A binder at this site has to cover exposed tyrosine and leucine side chains while satisfying the aspartates, lysines and backbone carbonyls around them. The target is a DNA-binding helix-turn-helix protein from Clostridium, possibly just one domain of it, and the binder is a nanobody. Every structure and binding effect described here is a computational prediction, not a measurement.

Target sequence: MSFKELRKRKKLTLEQASDYLGIGFQSLCRYENQGRIPKKAILKKMVYLYDCNAKELGEAILDNLKE

Starting nanobody: QVQLVESGGGLVQAGGSLRLSCAASGRSSKPFRLGWFRQAQGKEREFVATIMVLSEKTYYTNSVKGRFTISRDDATNTVYLQMNSLKPEDTAIYYCAANTDPAKYNYYNEKAYDYWGQGTQVTVSS

Predicted starting complex, target first:
Amino acid sequence: MSFKELRKRKKLTLEQASDYLGIGFQSLCRYENQGRIPKKAILKKMVYLYDCNAKELGEAILDNLKE
Amino acid sequence: QVQLVESGGGLVQAGGSLRLSCAASGRSSKPFRLGWFRQAQGKEREFVATIMVLSEKTYYTNSVKGRFTISRDDATNTVYLQMNSLKPEDTAIYYCAANTDPAKYNYYNEKAYDYWGQGTQVTVSS
């Protein structure tokens, strides 16, 4: 699963998810579409918000590395 | 599975202050917002304040901005409402509420909150 798919599984818009994460929606857009890897603090919040496990988080990070 | 218990209500003179506390207990919950609503006698329950757990952003109804402050202590799993410059119009039962579905984004709507405390009475005399 990608970061975008994890967000959509929770039925959140970019604006809503970025608001919960305390980041700009442009930063979240970069994590989803431009291969940028979130730092530890944001990844911890993403695990909380998206209810993802280690496999799902790892797959999203690896998907970003293809860029 | 969350139990919310409010405390700190009481009788206070206009211009005074109170601090409400809301302790969450019971099995693990995963709140995304914690908030306060209030209900005056004969009125519908209305939004007062909310805090987002992850970002710690806060939102207030207009009538309490500058007077009330919501805060959260992650270590004790407690949310607070500091109420300053109290007015007789603030007299109500105050309810703590928790949102556990982040897709219910409309924080001023009580239907966005899944768990509720039993309320604590705040009475402000002139």

Numbering runs sequentially along each chain, not by an antibody scheme. On the target, helices supply Lys10, Gln16, Asp19, Tyr20, Leu21, Lys45, Tyr48 and Leu49, and loops supply Lys11, Leu12, Gly22 and Asp51. All mutations are in the nanobody, and each step is compared with the template, the best design up to that point.

## Step 1: positions 30 and 32

Lys30 to His with Phe32 to Leu, both in CDR1, is predicted to weaken binding. Histidine still rests against target Tyr48, but gives up lysine's salt bridge to Asp51 and hydrogen bond to the Tyr48 backbone. Leucine keeps phenylalanine's partners, Tyr20, Tyr48 and Leu49, so the missing polar contacts are the likelier cause. The starting design remains the template.

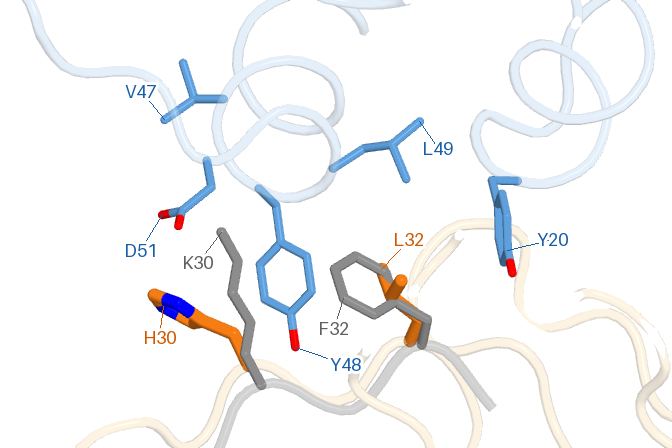
Lys30 to His and Phe32 to Leu near target Tyr20, Tyr48, Leu49 and Asp51, with old side chains gray, new ones orange and target residues blue. Each close-up shows one of several predicted models, with close polar atoms joined by dashes; the text follows the consensus of the predictions, so the two can differ.

## Step 2: positions 32 and 105

Phe32 to Leu, now with Tyr105 to Leu in CDR3, gives a large predicted loss. Leu32 again keeps its partners. Tyr105 lay against target Gln16, Asp19 and Tyr20 and hydrogen-bonded to Asp19; leucine has no hydroxyl and loses Asp19 altogether. CDR2's hold on that aspartate also loosens.

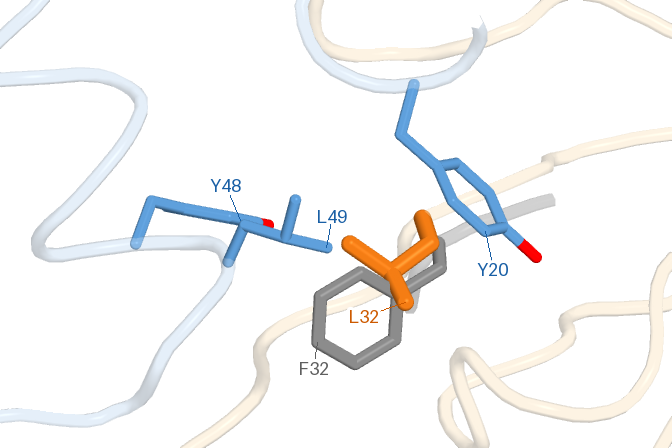
Phe32 to Leu beside target Tyr20, Tyr48 and Leu49.

## Step 3: positions 54 and 105

Leu54 to Gly in CDR2 and Tyr105 to Lys are together predicted to be very harmful. Glycine trades leucine's packing on target Lys45, Tyr48 and Leu49 for a backbone hydrogen bond to Lys45, while Lys105 reaches only Gln16. Hydrogen bonds from nanobody Arg33 and Pro102 to target Tyr20 disappear too.

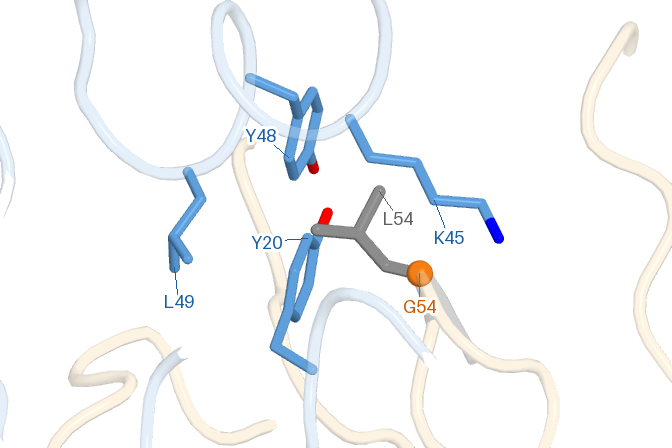
Leu54 to Gly near target Lys45, Tyr48 and Leu49.

## Step 4: positions 54 and 102

Leu54 to Gln with Pro102 to Ala in CDR3 is inferior by the score. Both positions lose target Leu49. Alanine keeps the backbone hydrogen bond to Tyr20 but exchanges Lys10 for Leu12. Leaving the nonpolar Leu49 less covered may be the cost.

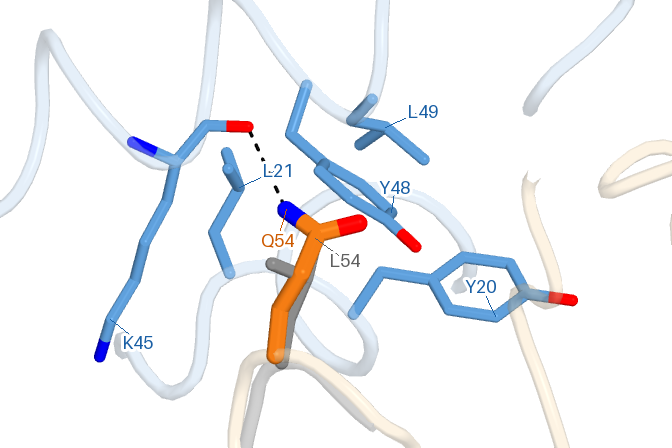
Leu54 to Gln near target Lys45, Tyr48 and Leu49.

## Step 5: positions 57 and 102

A large predicted loss follows Lys57 to Asn in CDR2 with Pro102 to Met. Asparagine replaces the salt bridge to target Asp19 with neutral hydrogen bonds. Methionine keeps proline's contacts and adds Leu12, but lacks the ring that restrains the backbone. Either lost charge or a looser loop could outweigh the extra packing.

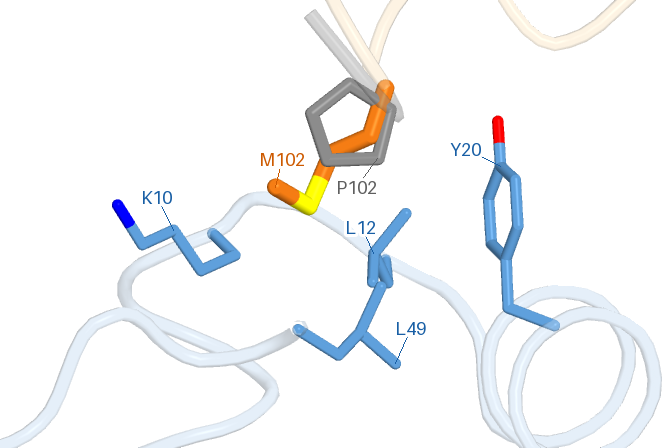
Pro102 to Met among target Lys10, Leu12, Tyr20 and Leu49.

## Step 6: positions 59 and 102

Tyr59 to Gln in CDR2, paired with Pro102 to Asp, is predicted to weaken binding sharply. Tyr59's hydrogen bond to target Asp19 goes, with nothing lasting in its place. Asp102 forms a salt bridge with Lys10 but leaves Leu49; a carboxylate is probably costly to bury on this largely nonpolar patch.

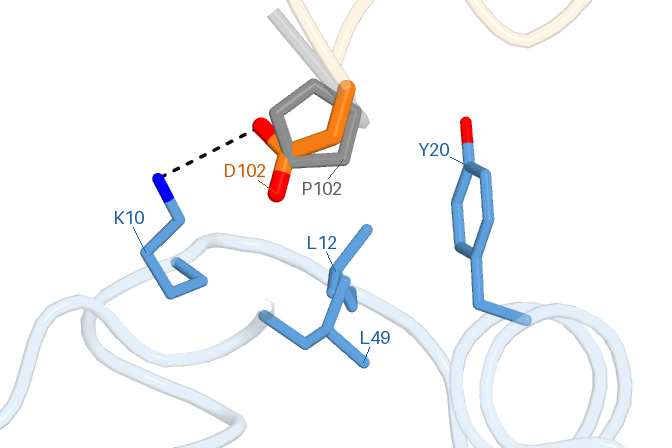
Pro102 to Asp among target Lys10, Leu12, Tyr20 and Leu49.

## Step 7: positions 54 and 55

Leu54 to Tyr and Ser55 to Thr, neighbors in CDR2, are far inferior by the score. The complex cannot be placed reliably, so the new contacts are unknown. Ser55 had hydrogen-bonded to the backbone of target Asp19 and Tyr20, a close approach that may leave little room for added bulk.

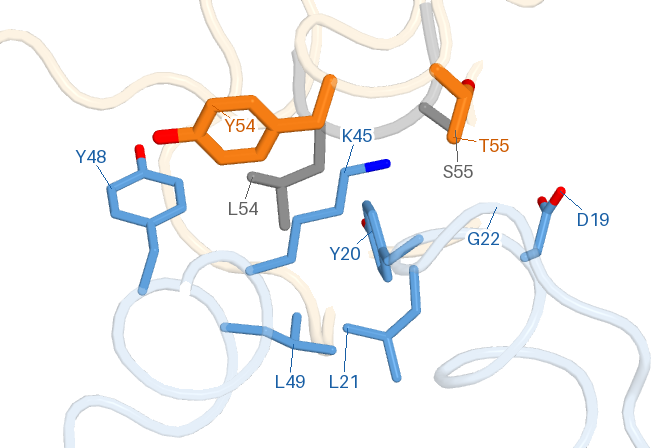
Leu54 to Tyr and Ser55 to Thr with target Asp19, Tyr20, Lys45 and Tyr48.

## Step 8: positions 33 and 105

Arg33 to Pro in CDR1 with Tyr105 to Phe is predicted to be severely harmful. Again no trustworthy arrangement emerges. Proline removes a side chain that lay against and hydrogen-bonded to target Tyr20, and phenylalanine lacks the hydroxyl suited to Asp19. Their effects cannot be separated.

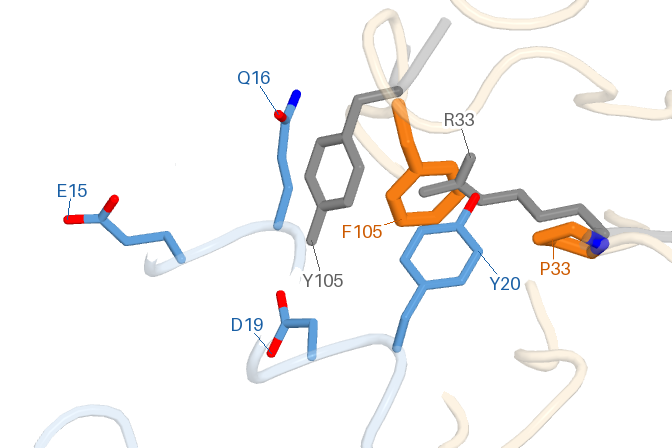
Arg33 to Pro and Tyr105 to Phe with target Gln16, Asp19 and Tyr20.

## Step 9: positions 57 and 105

Lys57 to Arg plus Tyr105 to Arg brings a heavy predicted loss. Arg57 preserves the salt bridge to target Asp19 and adds packing there and on Gly22. Arg105 merely grazes Gln16, which points to the missing tyrosine as the problem.

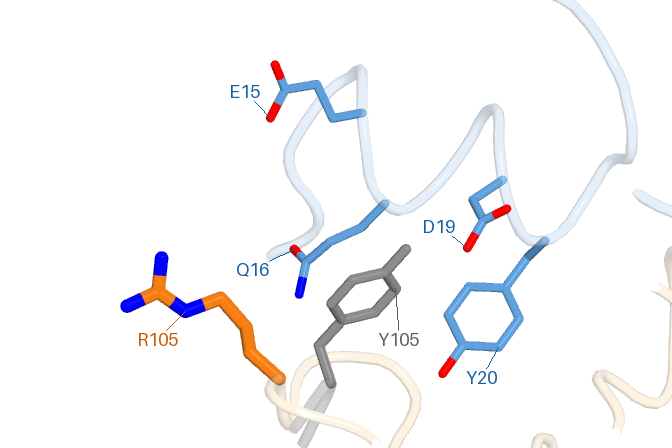
Tyr105 to Arg near target Gln16, Asp19 and Tyr20.

## Step 10: positions 33 and 54

Arg33 to Tyr with Leu54 to Ser is predicted to strengthen binding. Tyr33 lies against target Tyr20 without arginine's hydrogen bond. Ser54 retains only Lys45, while nanobody Val53 takes up contact with Tyr48. Aromatic packing on Tyr20 may be the benefit, though the thinner contacts do not readily explain a gain. Both mutations enter the template.

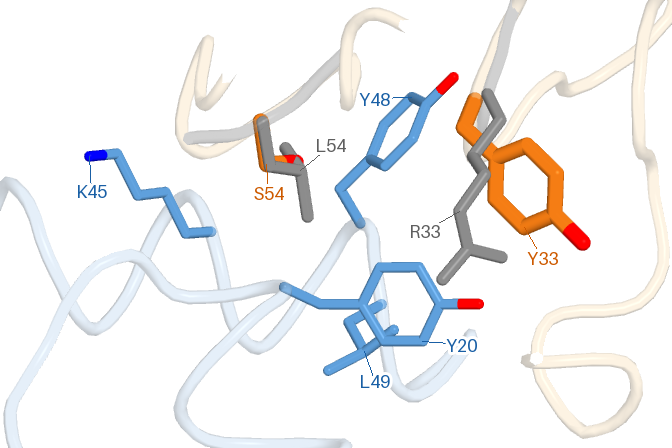
Arg33 to Tyr and Leu54 to Ser near target Tyr20, Lys45, Tyr48 and Leu49.

## Step 11: positions 33 and 55

Against this new template, Tyr33 to Gly with Ser55 to Asn is much inferior by the score. Glycine leaves nothing to lay against target Tyr20. Asn55 still hydrogen-bonds to the Asp19 and Tyr20 backbone, but nanobody Ser54 loses Lys45 and Tyr59 loses its bond to Asp19, suggesting that CDR2 shifts.

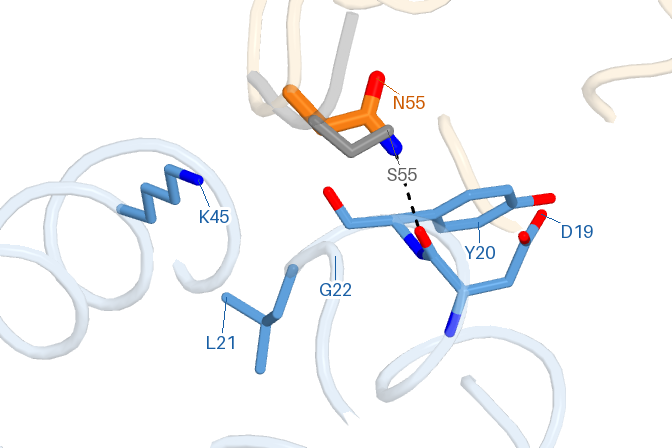
Ser55 to Asn beside target Asp19, Tyr20, Leu21 and Gly22.

## Step 12: positions 104 and 105

Lys104 to Ile and Tyr105 to Ser, both in CDR3, are predicted to weaken binding greatly. Position 104 only brushes target Tyr20 either way. Ser105 hydrogen-bonds to Gln16 but no longer reaches Asp19 or Tyr20, so a hydroxyl without the ring seems insufficient.

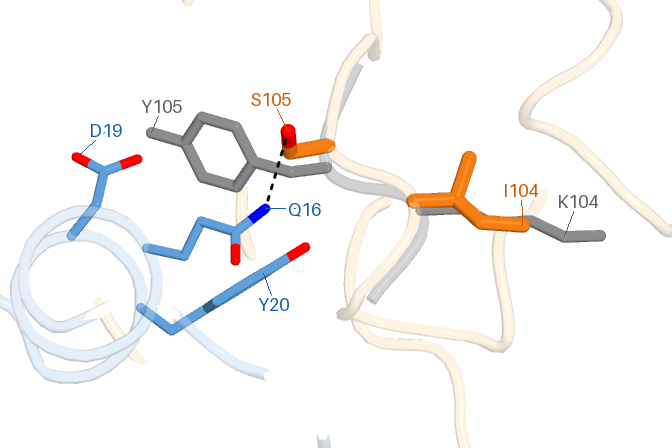
Lys104 to Ile and Tyr105 to Ser near target Gln16, Asp19 and Tyr20.

## Step 13: positions 54 and 55

Ser54 to His with Ser55 to Glu is a major predicted loss. The binding geometry is too uncertain to read contacts from. Both side chains grow, and glutamate would put negative charge near target Asp19 and the backbone carbonyls that serine approached.

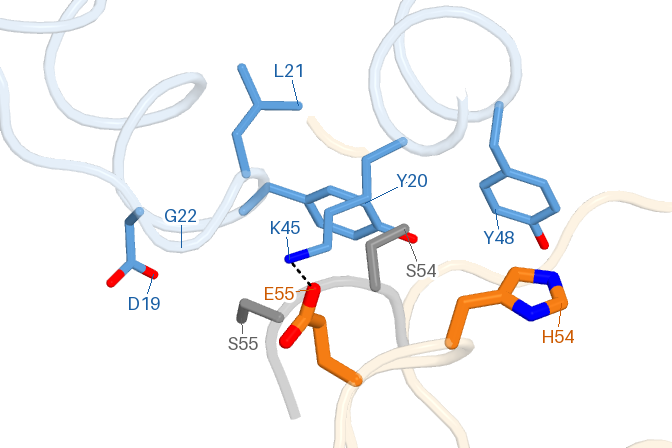
Ser54 to His and Ser55 to Glu with target Asp19, Tyr20, Lys45 and Tyr48.

## Step 14: positions 30 and 55

Lys30 to Tyr with Ser55 to His is predicted to be very harmful. This complex also lacks a dependable model. Tyrosine cannot replace lysine's salt bridge to target Asp51, and histidine may be too large for serine's place against the target backbone.

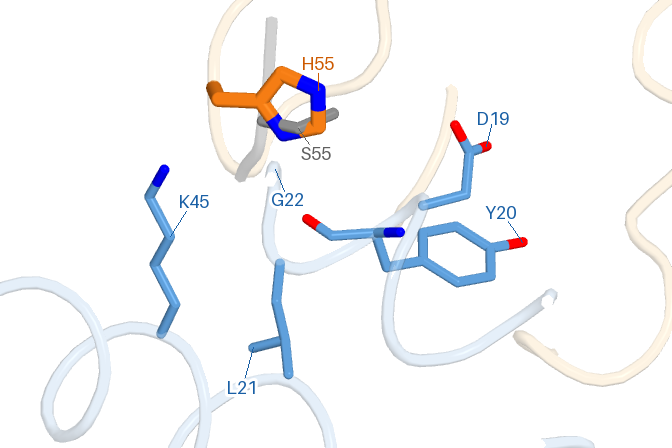
Ser55 to His with target Asp19, Tyr20, Leu21 and Gly22.

## Step 15: positions 54 and 59

Ser54 to Leu with Tyr59 to Asn yields a predicted gain. The restored leucine covers target Tyr48 and Leu49 as well as Lys45, and nanobody Val53 withdraws from Tyr48. Asn59 makes no lasting contact, so Tyr59's bond to Asp19 appears dispensable. Recovered nonpolar packing plausibly accounts for the gain, and both mutations are carried forward.

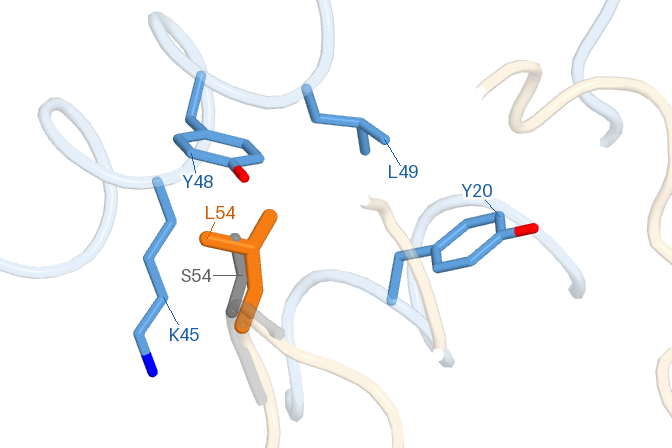
Ser54 to Leu near target Lys45, Tyr48 and Leu49.

## Step 16: positions 54 and 55

Leu54 to Val with Ser55 to Thr falls far below the updated template by the score. The shorter valine misses target Leu49. Threonine loses serine's hydrogen bonds and only skims the stretch from Asp19 to Gly22, perhaps because its extra methyl holds the loop away.

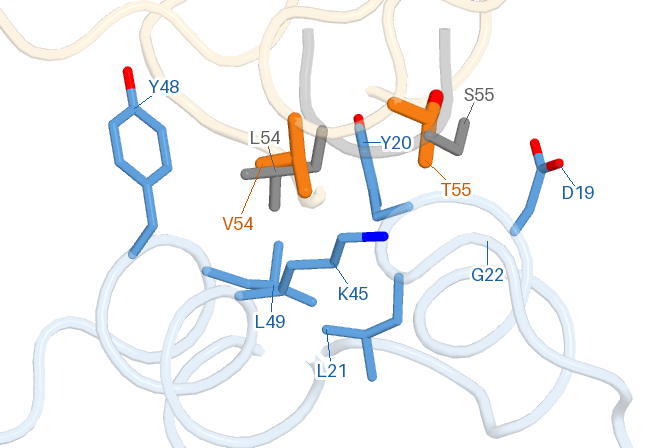
Leu54 to Val and Ser55 to Thr near target Asp19, Tyr20, Tyr48 and Leu49.

## Step 17: positions 57 and 105

Lys57 to Val with Tyr105 to Glu is predicted to weaken binding substantially. Valine forfeits the salt bridge to target Asp19, and Glu105, possibly repelled by that aspartate, hardly reaches even Gln16. Nanobody Met52 and Ser55 also lose their contacts with Asp19.

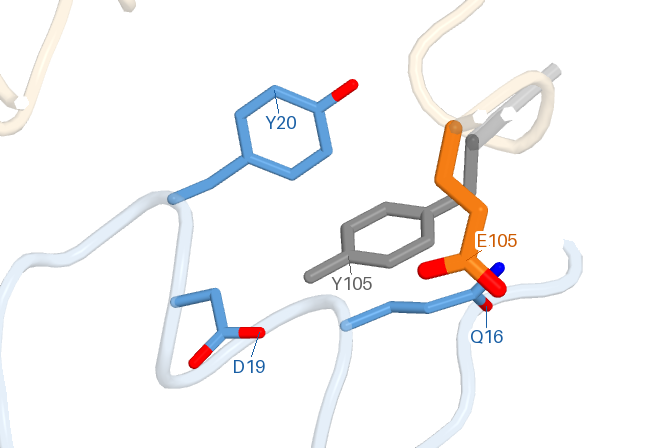
Tyr105 to Glu near target Gln16, Asp19 and Tyr20.

## The resulting design

The best design is the template from step 15. It differs from the start by Arg33 to Tyr and Tyr59 to Asn, is superior to it by the score, and has a confidently modelled interface.

Final nanobody: QVQLVESGGGLVQAGGSLRLSCAASGRSSKPFYLGWFRQAQGKEREFVATIMVLSEKTNYTNSVKGRFTISRDDATNTVYLQMNSLKPEDTAIYYCAANTDPAKYNYYNEKAYDYWGQGTQVTVSS

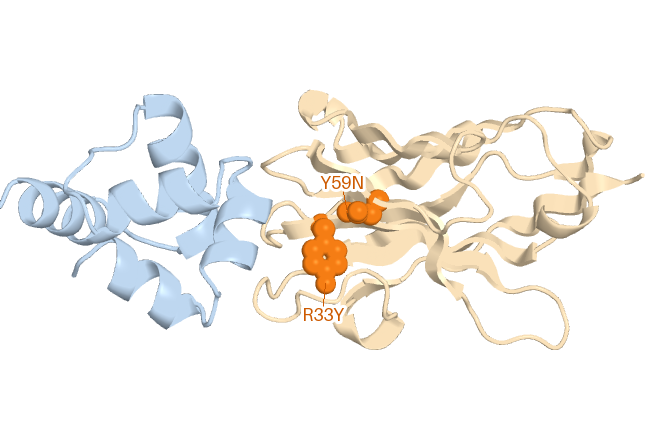
The whole final complex, with the target pale blue, the nanobody pale orange and the side chains that differ from the start as orange spheres.

## What this target wants

Mutations came in pairs, so single-position preferences are inferences. Around target Asp19 and Tyr20, the predictions favor Tyr105 for its ring and hydroxyl, a small Ser55 that bonds to the backbone, and a positive side chain such as Lys57. Every step replacing Tyr105 or Ser55 is a large predicted loss. Tyr33 and Met52 add packing on Tyr20, while position 59 need not touch the target.

Over target Tyr48 and Leu49, the predictions favor nonpolar cover from Phe32, Leu54 and the compact Pro102, although serine is tolerated at 54. Pro31 bonds to Tyr48 through its backbone, and Lys30 secures the edge by pairing with target Asp51.

They disfavor enlarging position 55, stripping the side chain from 33, removing the positive charge at 30 or 57, and introducing acids at 55, 102 or 105.